# Side-chain replacements in a minibinder against a Kribbella Roadblock/LAMTOR2 protein

The binder covered a mostly helical face of its target, a Roadblock/LAMTOR2 domain-containing protein from Kribbella. Alanines, serines and larger hydrophobic residues lined this surface, bordered by strands and by loops bearing charged side chains.

Target sequence: MSAESFTPYIGDTATVRNLLDAKLRSITGVTGLLLAGADGRPVAHVLDPEQANAAAAVCAASVSLGQRLADFVGPGRLSELTVRSPDGYVLLYAVGDRHVLMIMTVASANIARIHLACRDLRQELTGETVPDPTEPD

The binder had 64 residues, forming an N-terminal loop and two helices.

Starting sequence: SSSLDLKDLSPEQQEQLFKEFADDVRDAVRNAFRVEGNDDEEAIQEVIKQALPLGARLFRDAMQ

The predicted pose of the binder on its target:
């Protein structure tokens, strides 16, 4: 009889960084990775600490405002945001209720592969089942 | 179940969302420092100074 094993990896920076490296860093075209808390703290990243703090705040603000927009226009909970820029992509994924995964890429990156890897990673970080893409609004 | 496409917002909605976003960036920086028990206002302002341009670029790209 098991007492539990639903402890997410999110509380240990080294463990989380290893997961980001194993699952996402090796994908061709990925140029940046950050897991941030909704409170604006960087949890794991490949940026220097000063840039990581700013990026984490932007991540938290982005998800907060995206969720408020989703509430305003009627859709359910925000799960992802994709920003296409001339230099590439910035991808934001909600990870549970309290974290955001930011991935930066070059323009030629295989975004579909990154989306798939992020779904697997979200499950590993939280223990949650990968969301059903056929769920109605 | 959904992806948000910010391009579909009206200019007025985009301006309102940006104002809220900028406030949220500032609040996120302060919250991160507060959680760590760090009240160094100079450091807070330095991170805000870095975060607002970064966030504005992200927001502008999302609107295209």
């Amino acid at each position: 009889m098991s007492a539990e094993s639903f402890t997410p990896y999110i509380g240990d920076t080294a463990t989380v960084r290893n997961l980001l490296d194993a699952k996402l860093r090796s994908i061709t075209g990925v140029t940046g990775l950050l897991l941030a808390g909704a409170d604006g703290r960087p949890v794991a990243h490949v940026l220097d600490p000063e840039q990581a703090n700013a990026a984490a705040a932007v991540c938290a603000a982005s998800v907060s405002l995206g969720q408020r927009l989703a509430d305003f226009v009627g859709p359910g909970r925000l799960s992802e945001l994709t920003v296409r820029s001339p230099d590439g992509y910035v991808l934001l994924y909600a990870v549970g209720d309290r974290h955001v995964l930011m991935i930066m890429t070059v323009a030629s990156a295989n975004i579909a592969r990154i989306h798939l890897a992020c779904r697997d990673l979200r499950q590993e970080l939280t223990g949650e089942t990968v969301p059903d893409p056929t769920e109605p609004d | 179940s959904s992806s948000l496409d910010l391009k579909d917002l009206s200019p007025e909605q985009q301006e309102q969302l940006f104002k809220e976003f900028a406030d949220d960036v500032r609040d996120a920086v302060r919250n991160a420092f507060r959680v760590e028990g760090n009240d160094d206002e100079e450091a807070i302002q330095e991170v805000i100074k870095q975060a607002l341009p970064l966030g504005a670029r992200l927001f502008r790209d999302a609107m295209q």

None of these binders was made or assayed, so all structures and effects on binding are predictions. A script chose the replacements, and each variant was built from and compared with the parent sequence, the best design up to that point.

## Val35→Glu and Asp61→Ser

Binder Val35, in the first helix, lay against target Arg41, and binder Asp61, in the second, against target Ser85. With Val35→Glu and Asp61→Ser, predicted affinity fell sharply. Glu35 still met target Arg41 but sat near target Asp39, where like charges probably repelled. Ser61 only grazed the target strand, and binder Asp24 lost its hydrogen bond to target Ser64. The parent sequence was kept.

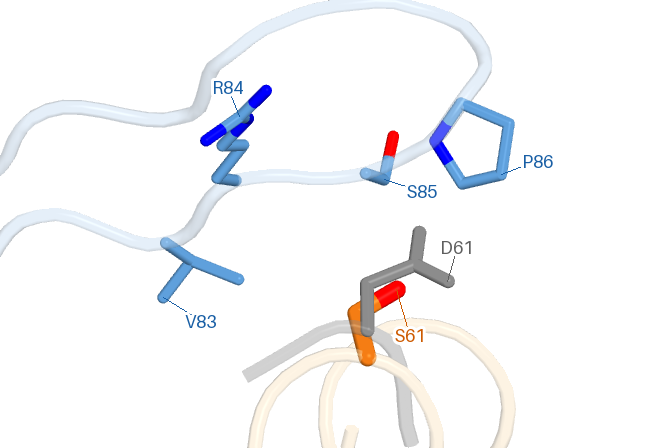
Asp61→Ser, with the old side chain in gray, the new one in orange, and target Val83, Arg84, Ser85 and Pro86 in blue. Each close-up shows one of several predicted models, with close polar atoms joined by dashes; only those that persist from model to model count as bonds in the text.

## Leu9→Phe and Phe21→Tyr

Leu9, in the binder's loop, had no steady partner, while Phe21, in its first helix, rested on target Ala61, Ser62 and Leu65. The computed effect of Leu9→Phe and Phe21→Tyr on binding was favorable, and this variant became the parent sequence.

Phe9 reached target Leu69 and Phe72. Tyr21 preserved the old ring's contacts and added a hydrogen bond to target Ser62. The gain could have come from burying more hydrophobic surface, from pairing the new hydroxyl, or from both.

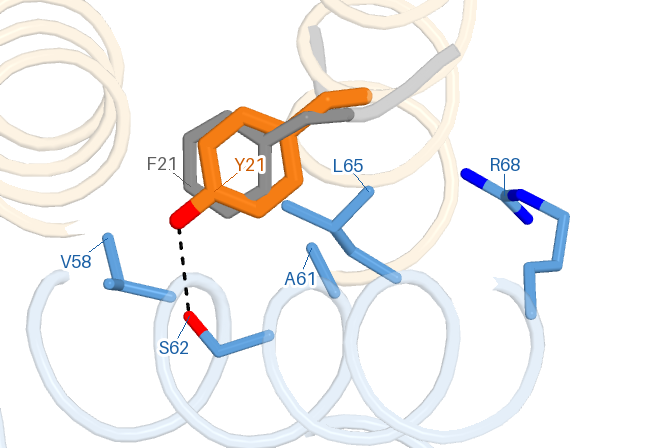
Phe21→Tyr among target Val58, Ala61, Ser62, Leu65 and Arg68.

## Asp24→Lys, Glu36→Tyr and Met63→Lys

In the first helix, binder Asp24 touched target Ala61, hydrogen-bonded to target Ser64 and formed a salt bridge with target Arg68. Binder Glu36 met target Arg41, and Met63, near the binder's end, had no lasting contact. The three replacements severely undermined the modelled interaction, and none was kept. The binder could not be placed reliably, although putting a positive lysine beside target Arg68 was a plausible cause.

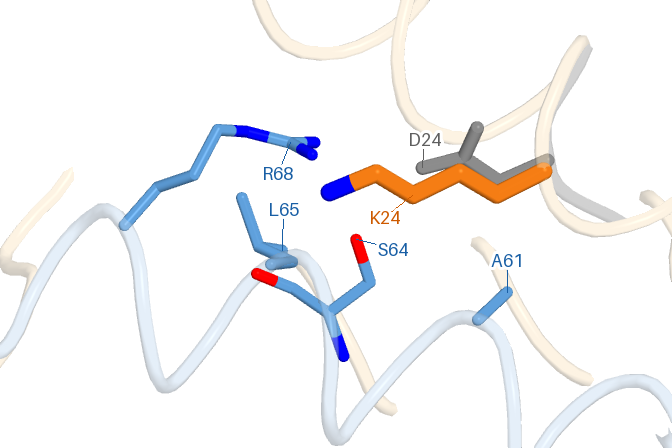
Asp24→Lys, overlaid on the parent's pose, with target Ala61, Ser64, Leu65 and Arg68.

## Val29→Leu and Gln50→Arg

Val29, in the binder's first helix, brushed target Ala57, and Gln50, in its second, brushed target Glu50, Gln51 and Ala54. This variant's affinity was estimated to be far lower than that of the parent sequence. No dependable binding arrangement emerged, so contacts could not explain the loss.

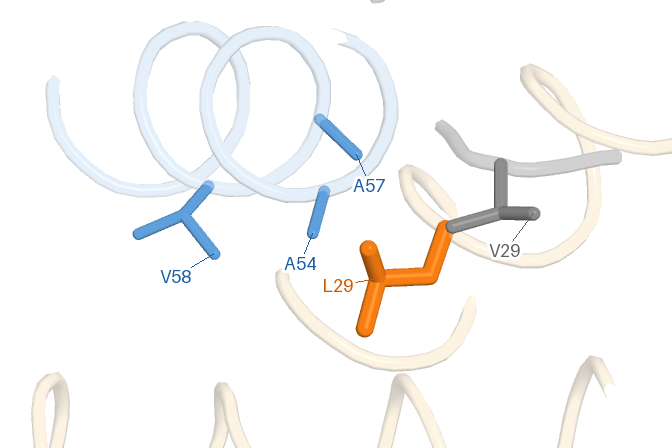
Val29→Leu near target Ala54, Ala57 and Val58.

## Asp24→Glu, Ala51→Leu and Ala62→Asn

Binder Asp24 paired with target Arg68. In the binder's second helix, Ala51 sat against target Ala54, and Ala62 lightly touched target Val83. With these replacements, predicted affinity fell steeply, and the binder's position became uncertain. Leucine may have crowded a close alanine-to-alanine contact, but the longer acid or the polar asparagine could also have been responsible.

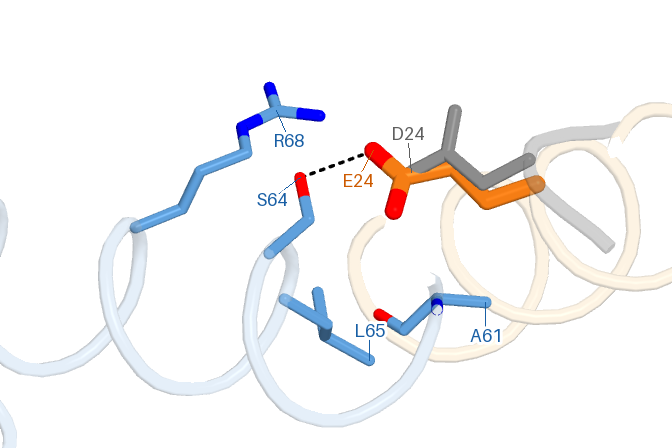
Asp24→Glu beside target Ala61, Ser64, Leu65 and Arg68.

## Gln13→Glu, Asn31→Arg and Asp61→Phe

In the binder's first helix, Gln13 had no regular partner and Asn31 skimmed target Asp39; binder Asp61 lay on target Ser85. The predicted effect of the three replacements was detrimental. Glu13 remained unengaged, Arg31 only grazed the target loop, and Phe61 covered target Ser85 and Pro86. Binder Asp24 lost its hydrogen bond to target Ser64, but no single cause was evident.

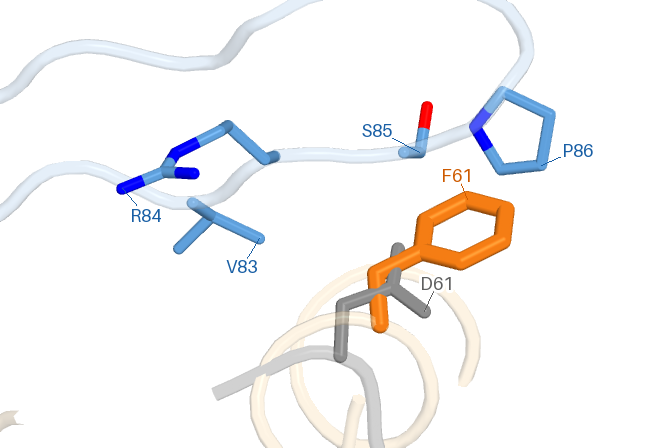
Asp61→Phe beside target Val83, Arg84, Ser85 and Pro86.

## Leu4→Val, Leu17→Phe and Val25→Ile

In the parent sequence, loop residue Leu4 made no steady contact. In the binder's first helix, Leu17 touched target Leu69 and Val25 touched target Ala61. Owing to these replacements, the modelled interaction was reinforced, and all three were carried forward.

Val4 settled on target Leu69 and Val73, Phe17 spanned target Leu65, Leu69 and Phe72, and Ile25 reached target Val58 as well as Ala61. Together they probably covered the hydrophobic face more fully. The hydrogen bond from binder Asp24 to target Ser64 disappeared here too, suggesting that it was dispensable.

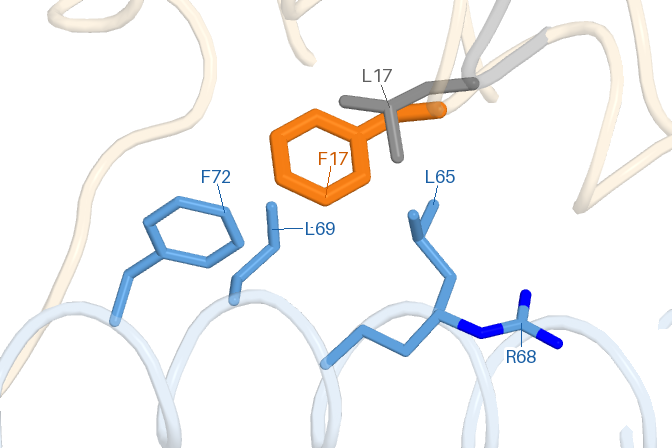
Leu17→Phe among target Leu65, Arg68, Leu69 and Phe72.

## Asn31→Arg and Val35→Ile

Binder Asn31 had marginal contact with target Asp39, and binder Val35 leaned on target Arg41. This variant's affinity was estimated to be lower than that of the new parent sequence. Yet Arg31 hydrogen-bonded to the backbone of target Ala38 and Asp39, and Ile35 touched target Asp39 and Arg41. These added contacts did not explain the decline.

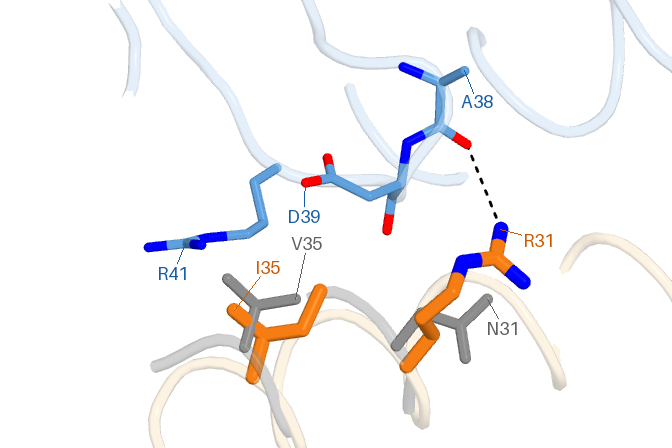
Val35→Ile and Asn31→Arg beside target Ala38, Asp39 and Arg41.

## Leu54→Val and Leu58→Met

In the second helix, binder Leu54 met target Val58, and binder Leu58 met target strand residues Val83 and Val90. With Leu54→Val and Leu58→Met, computed affinity fell. Val54 kept its partner, while Met58 touched target Val58 and Val90 but no longer Val83. The shorter valine and the more flexible methionine may have filled this region less well than the leucines.

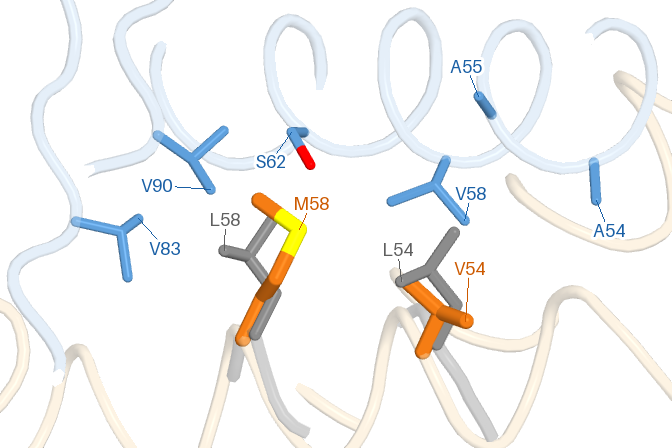
Leu58→Met and Leu54→Val with target residues including Val58, Val83 and Val90.

## Phe17→Met and Ala32→Ser

Binder Phe17 covered target Leu65, Leu69 and Phe72. Binder Ala32, late in the first helix, nestled against target Gly40 and Arg41 and shared a backbone hydrogen bond with target Asp39. The expected effect of the two replacements on binding was detrimental. Met17 retained only target Leu69, and Ser32 only target Arg41, without the backbone bond. Either loss could have accounted for the result.

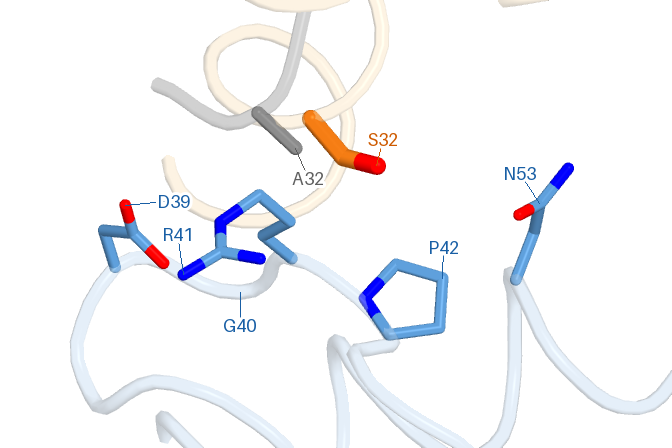
Ala32→Ser near target Asp39, Gly40, Arg41, Pro42 and Asn53.

## Asn31→Arg and Pro53→Ala

Binder Asn31 scarcely reached target Asp39, and Pro53, in the binder's second helix, had no stable contact. The two replacements left the predicted interaction essentially undisturbed, and the parent sequence was retained. Arg31 rested on target Asp39, while Ala53 stayed unengaged. Binder Leu54 gained contact with target Ala55 as binder Ile25 lost target Val58, changes that may have offset each other.

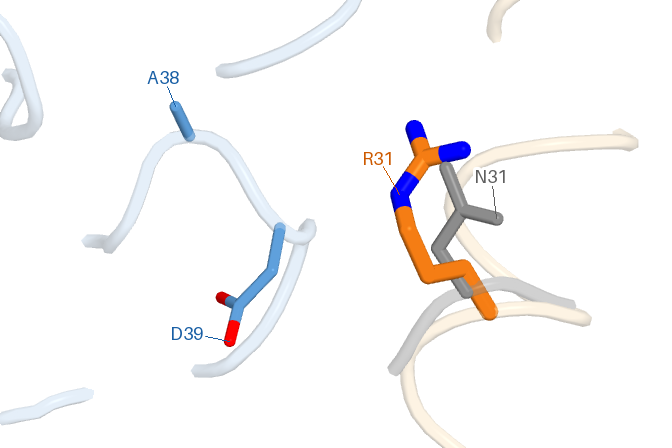
Asn31→Arg beside target Ala38 and Asp39.

## Ile25→Val and Ala62→Ser

Binder Ile25 bridged target Val58 and Ala61, and binder Ala62 lay on target Val83. This variant's affinity was estimated to be below that of the parent sequence. Val25, one carbon smaller, no longer reached target Val58, while Ser62 stayed against target Val83. Reduced packing or a hydroxyl beside a nonpolar side chain could each have contributed.

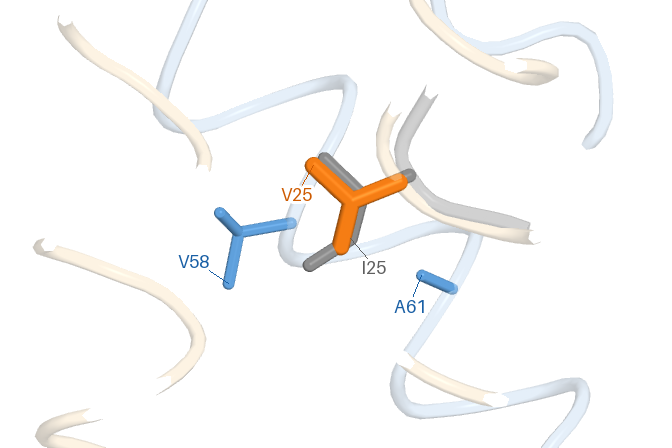
Ile25→Val beside target Val58 and Ala61.

## Val4→Leu, Phe9→Leu and Ile25→Val

Binder Val4 touched target Leu69 and Val73, binder Phe9 touched target Leu69 and Phe72, and binder Ile25 touched target Val58 and Ala61. With all three returned to their starting identities, predicted affinity fell greatly. Leu4 held both partners, but Leu9 lost target Leu69 and Val25 lost target Val58. Thinner hydrophobic coverage at two places was the likely reason.

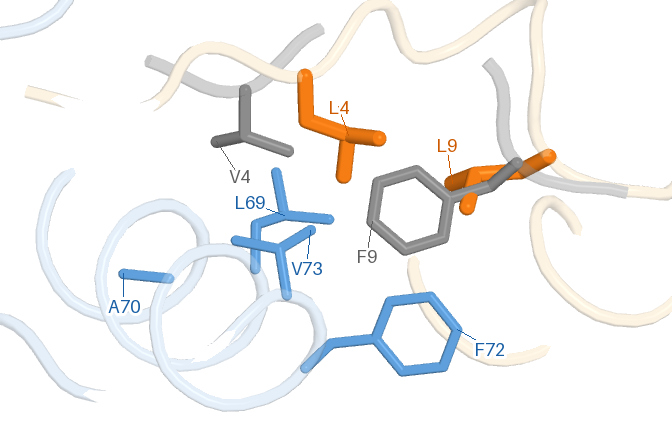
Val4→Leu and Phe9→Leu near target Leu69, Ala70, Phe72 and Val73.

## Val4→Phe and Phe9→Thr

Between them, binder Val4 and Phe9 covered target Leu69, Phe72 and Val73. The modelled effect of Val4→Phe and Phe9→Thr on binding was detrimental. Phe4 met target Phe72 and Val73, but Thr9 found no steady partner, and binder Phe17 lost target Phe72. A ring elsewhere in the loop apparently could not stand in for Phe9.

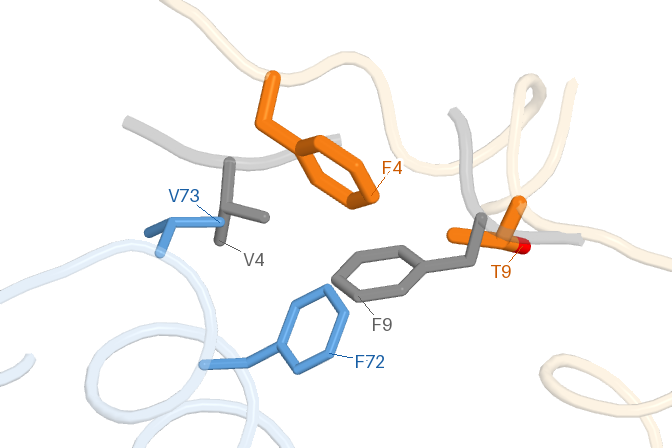
Val4→Phe and Phe9→Thr, with the parent overlaid on the new pose, near target Phe72 and Val73.

## Ser2→Thr, Ala32→Val and Glu36→Phe

Ser2, in the binder's loop, had no persistent contact. Binder Ala32 fitted against target Asp39, Gly40 and Arg41, and binder Glu36 grazed that arginine. Owing to these replacements, the predicted interaction was badly undermined. Thr2 reached target Ala70, but Phe36 had no steady partner, and Val32 kept only target Gly40, losing the backbone hydrogen bond. Like serine before it, valine may have been too large for this close approach.

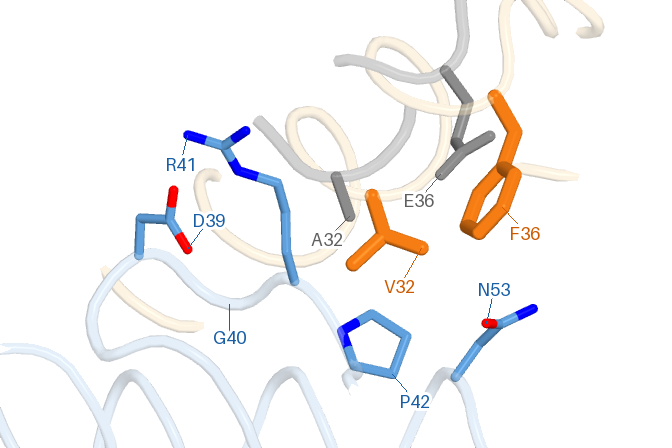
Ala32→Val and Glu36→Phe near target Asp39, Gly40, Arg41, Pro42 and Asn53.

## Phe17→Leu, Glu46→Arg and Asp61→Leu

Binder Phe17 lay across target Leu65, Leu69 and Phe72. In the binder's second helix, Glu46 had no regular partner and Asp61 met target Ser85. This variant's affinity was estimated to be lower than that of the parent sequence. Leu17 kept only target Leu69, Arg46 remained unengaged, and Leu61 added target Val83. Losing the broad aromatic ring probably outweighed that addition.

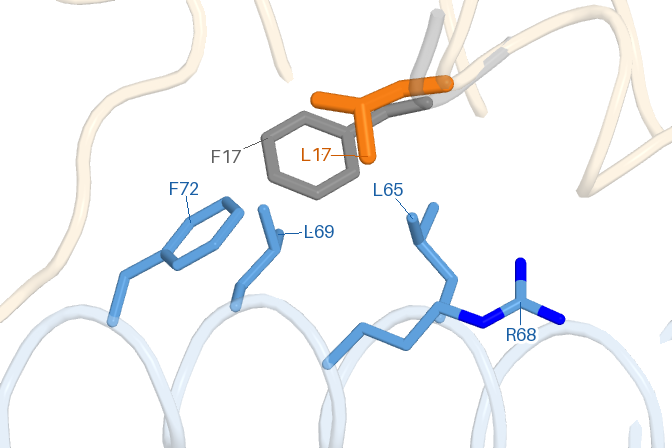
Phe17→Leu among target Leu65, Arg68, Leu69 and Phe72.

## Phe17→Leu and Asp61→Ala

Binder Phe17 again began on target Leu65, Leu69 and Phe72, and binder Asp61 on target Ser85. With Phe17→Leu and Asp61→Ala, computed affinity fell. Ala61 preserved its contact, and Leu17 held target Leu65 and Leu69 but missed Phe72. Every replacement of Phe17 had lost that aromatic partner, suggesting that it mattered, though none was made alone.

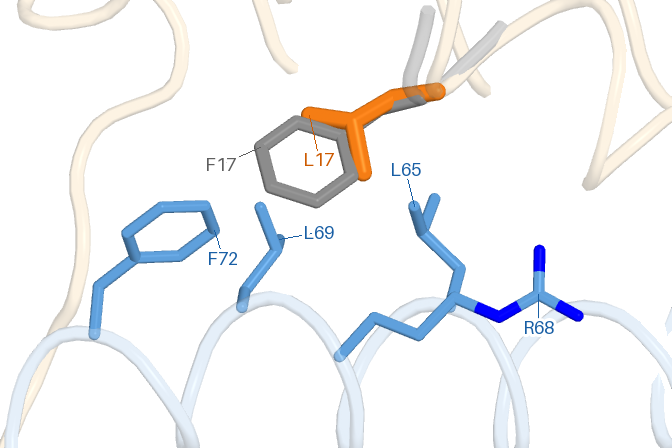
Phe17→Leu beside target Leu65, Arg68, Leu69 and Phe72.

## The final design and the preferences of the target

The best design carried Leu4→Val, Leu9→Phe, Leu17→Phe, Phe21→Tyr and Val25→Ile. It was predicted to bind far better than the starting sequence, and its interface was modelled with confidence.

Final sequence: SSSVDLKDFSPEQQEQFFKEYADDIRDAVRNAFRVEGNDDEEAIQEVIKQALPLGARLFRDAMQ

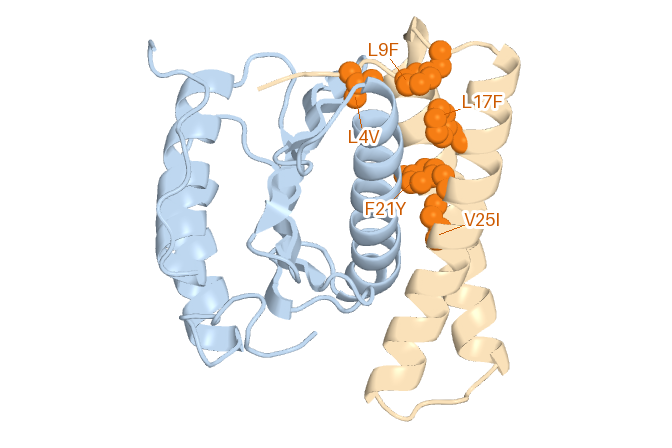
The final complex, with the target in pale blue, the binder in pale orange and the side chains that differ from the start as orange spheres.

Because replacements always came in groups, the preferences of single positions were inferred. Above all, the predictions favored broad hydrophobic coverage of target Leu65, Leu69, Phe72 and Val73, supplied by aromatic rings at binder positions 9 and 17 and aliphatic side chains at 4 and 6. Farther along, they favored tyrosine at binder position 21, which both packed and hydrogen-bonded to target Ser62, and isoleucine at binder position 25, long enough to reach target Val58. Binder Leu54 and Leu58 extended the coverage from there to the target strands.

The favored designs also kept alanine at binder positions 32 and 51, where the chains approached closely, and Val35 against target Arg41. In the final model, binder Glu20 and Asp24 complemented target Arg68, and binder Arg57 complemented target Asp87.

The predictions disfavored variants that placed like charges near target Asp39 or Arg68, enlarged the close-fitting alanines, or removed the rings at binder positions 9 and 17. Extra contacts at the margins, from binder positions 31 and 61, brought no predicted gain in the combinations tried.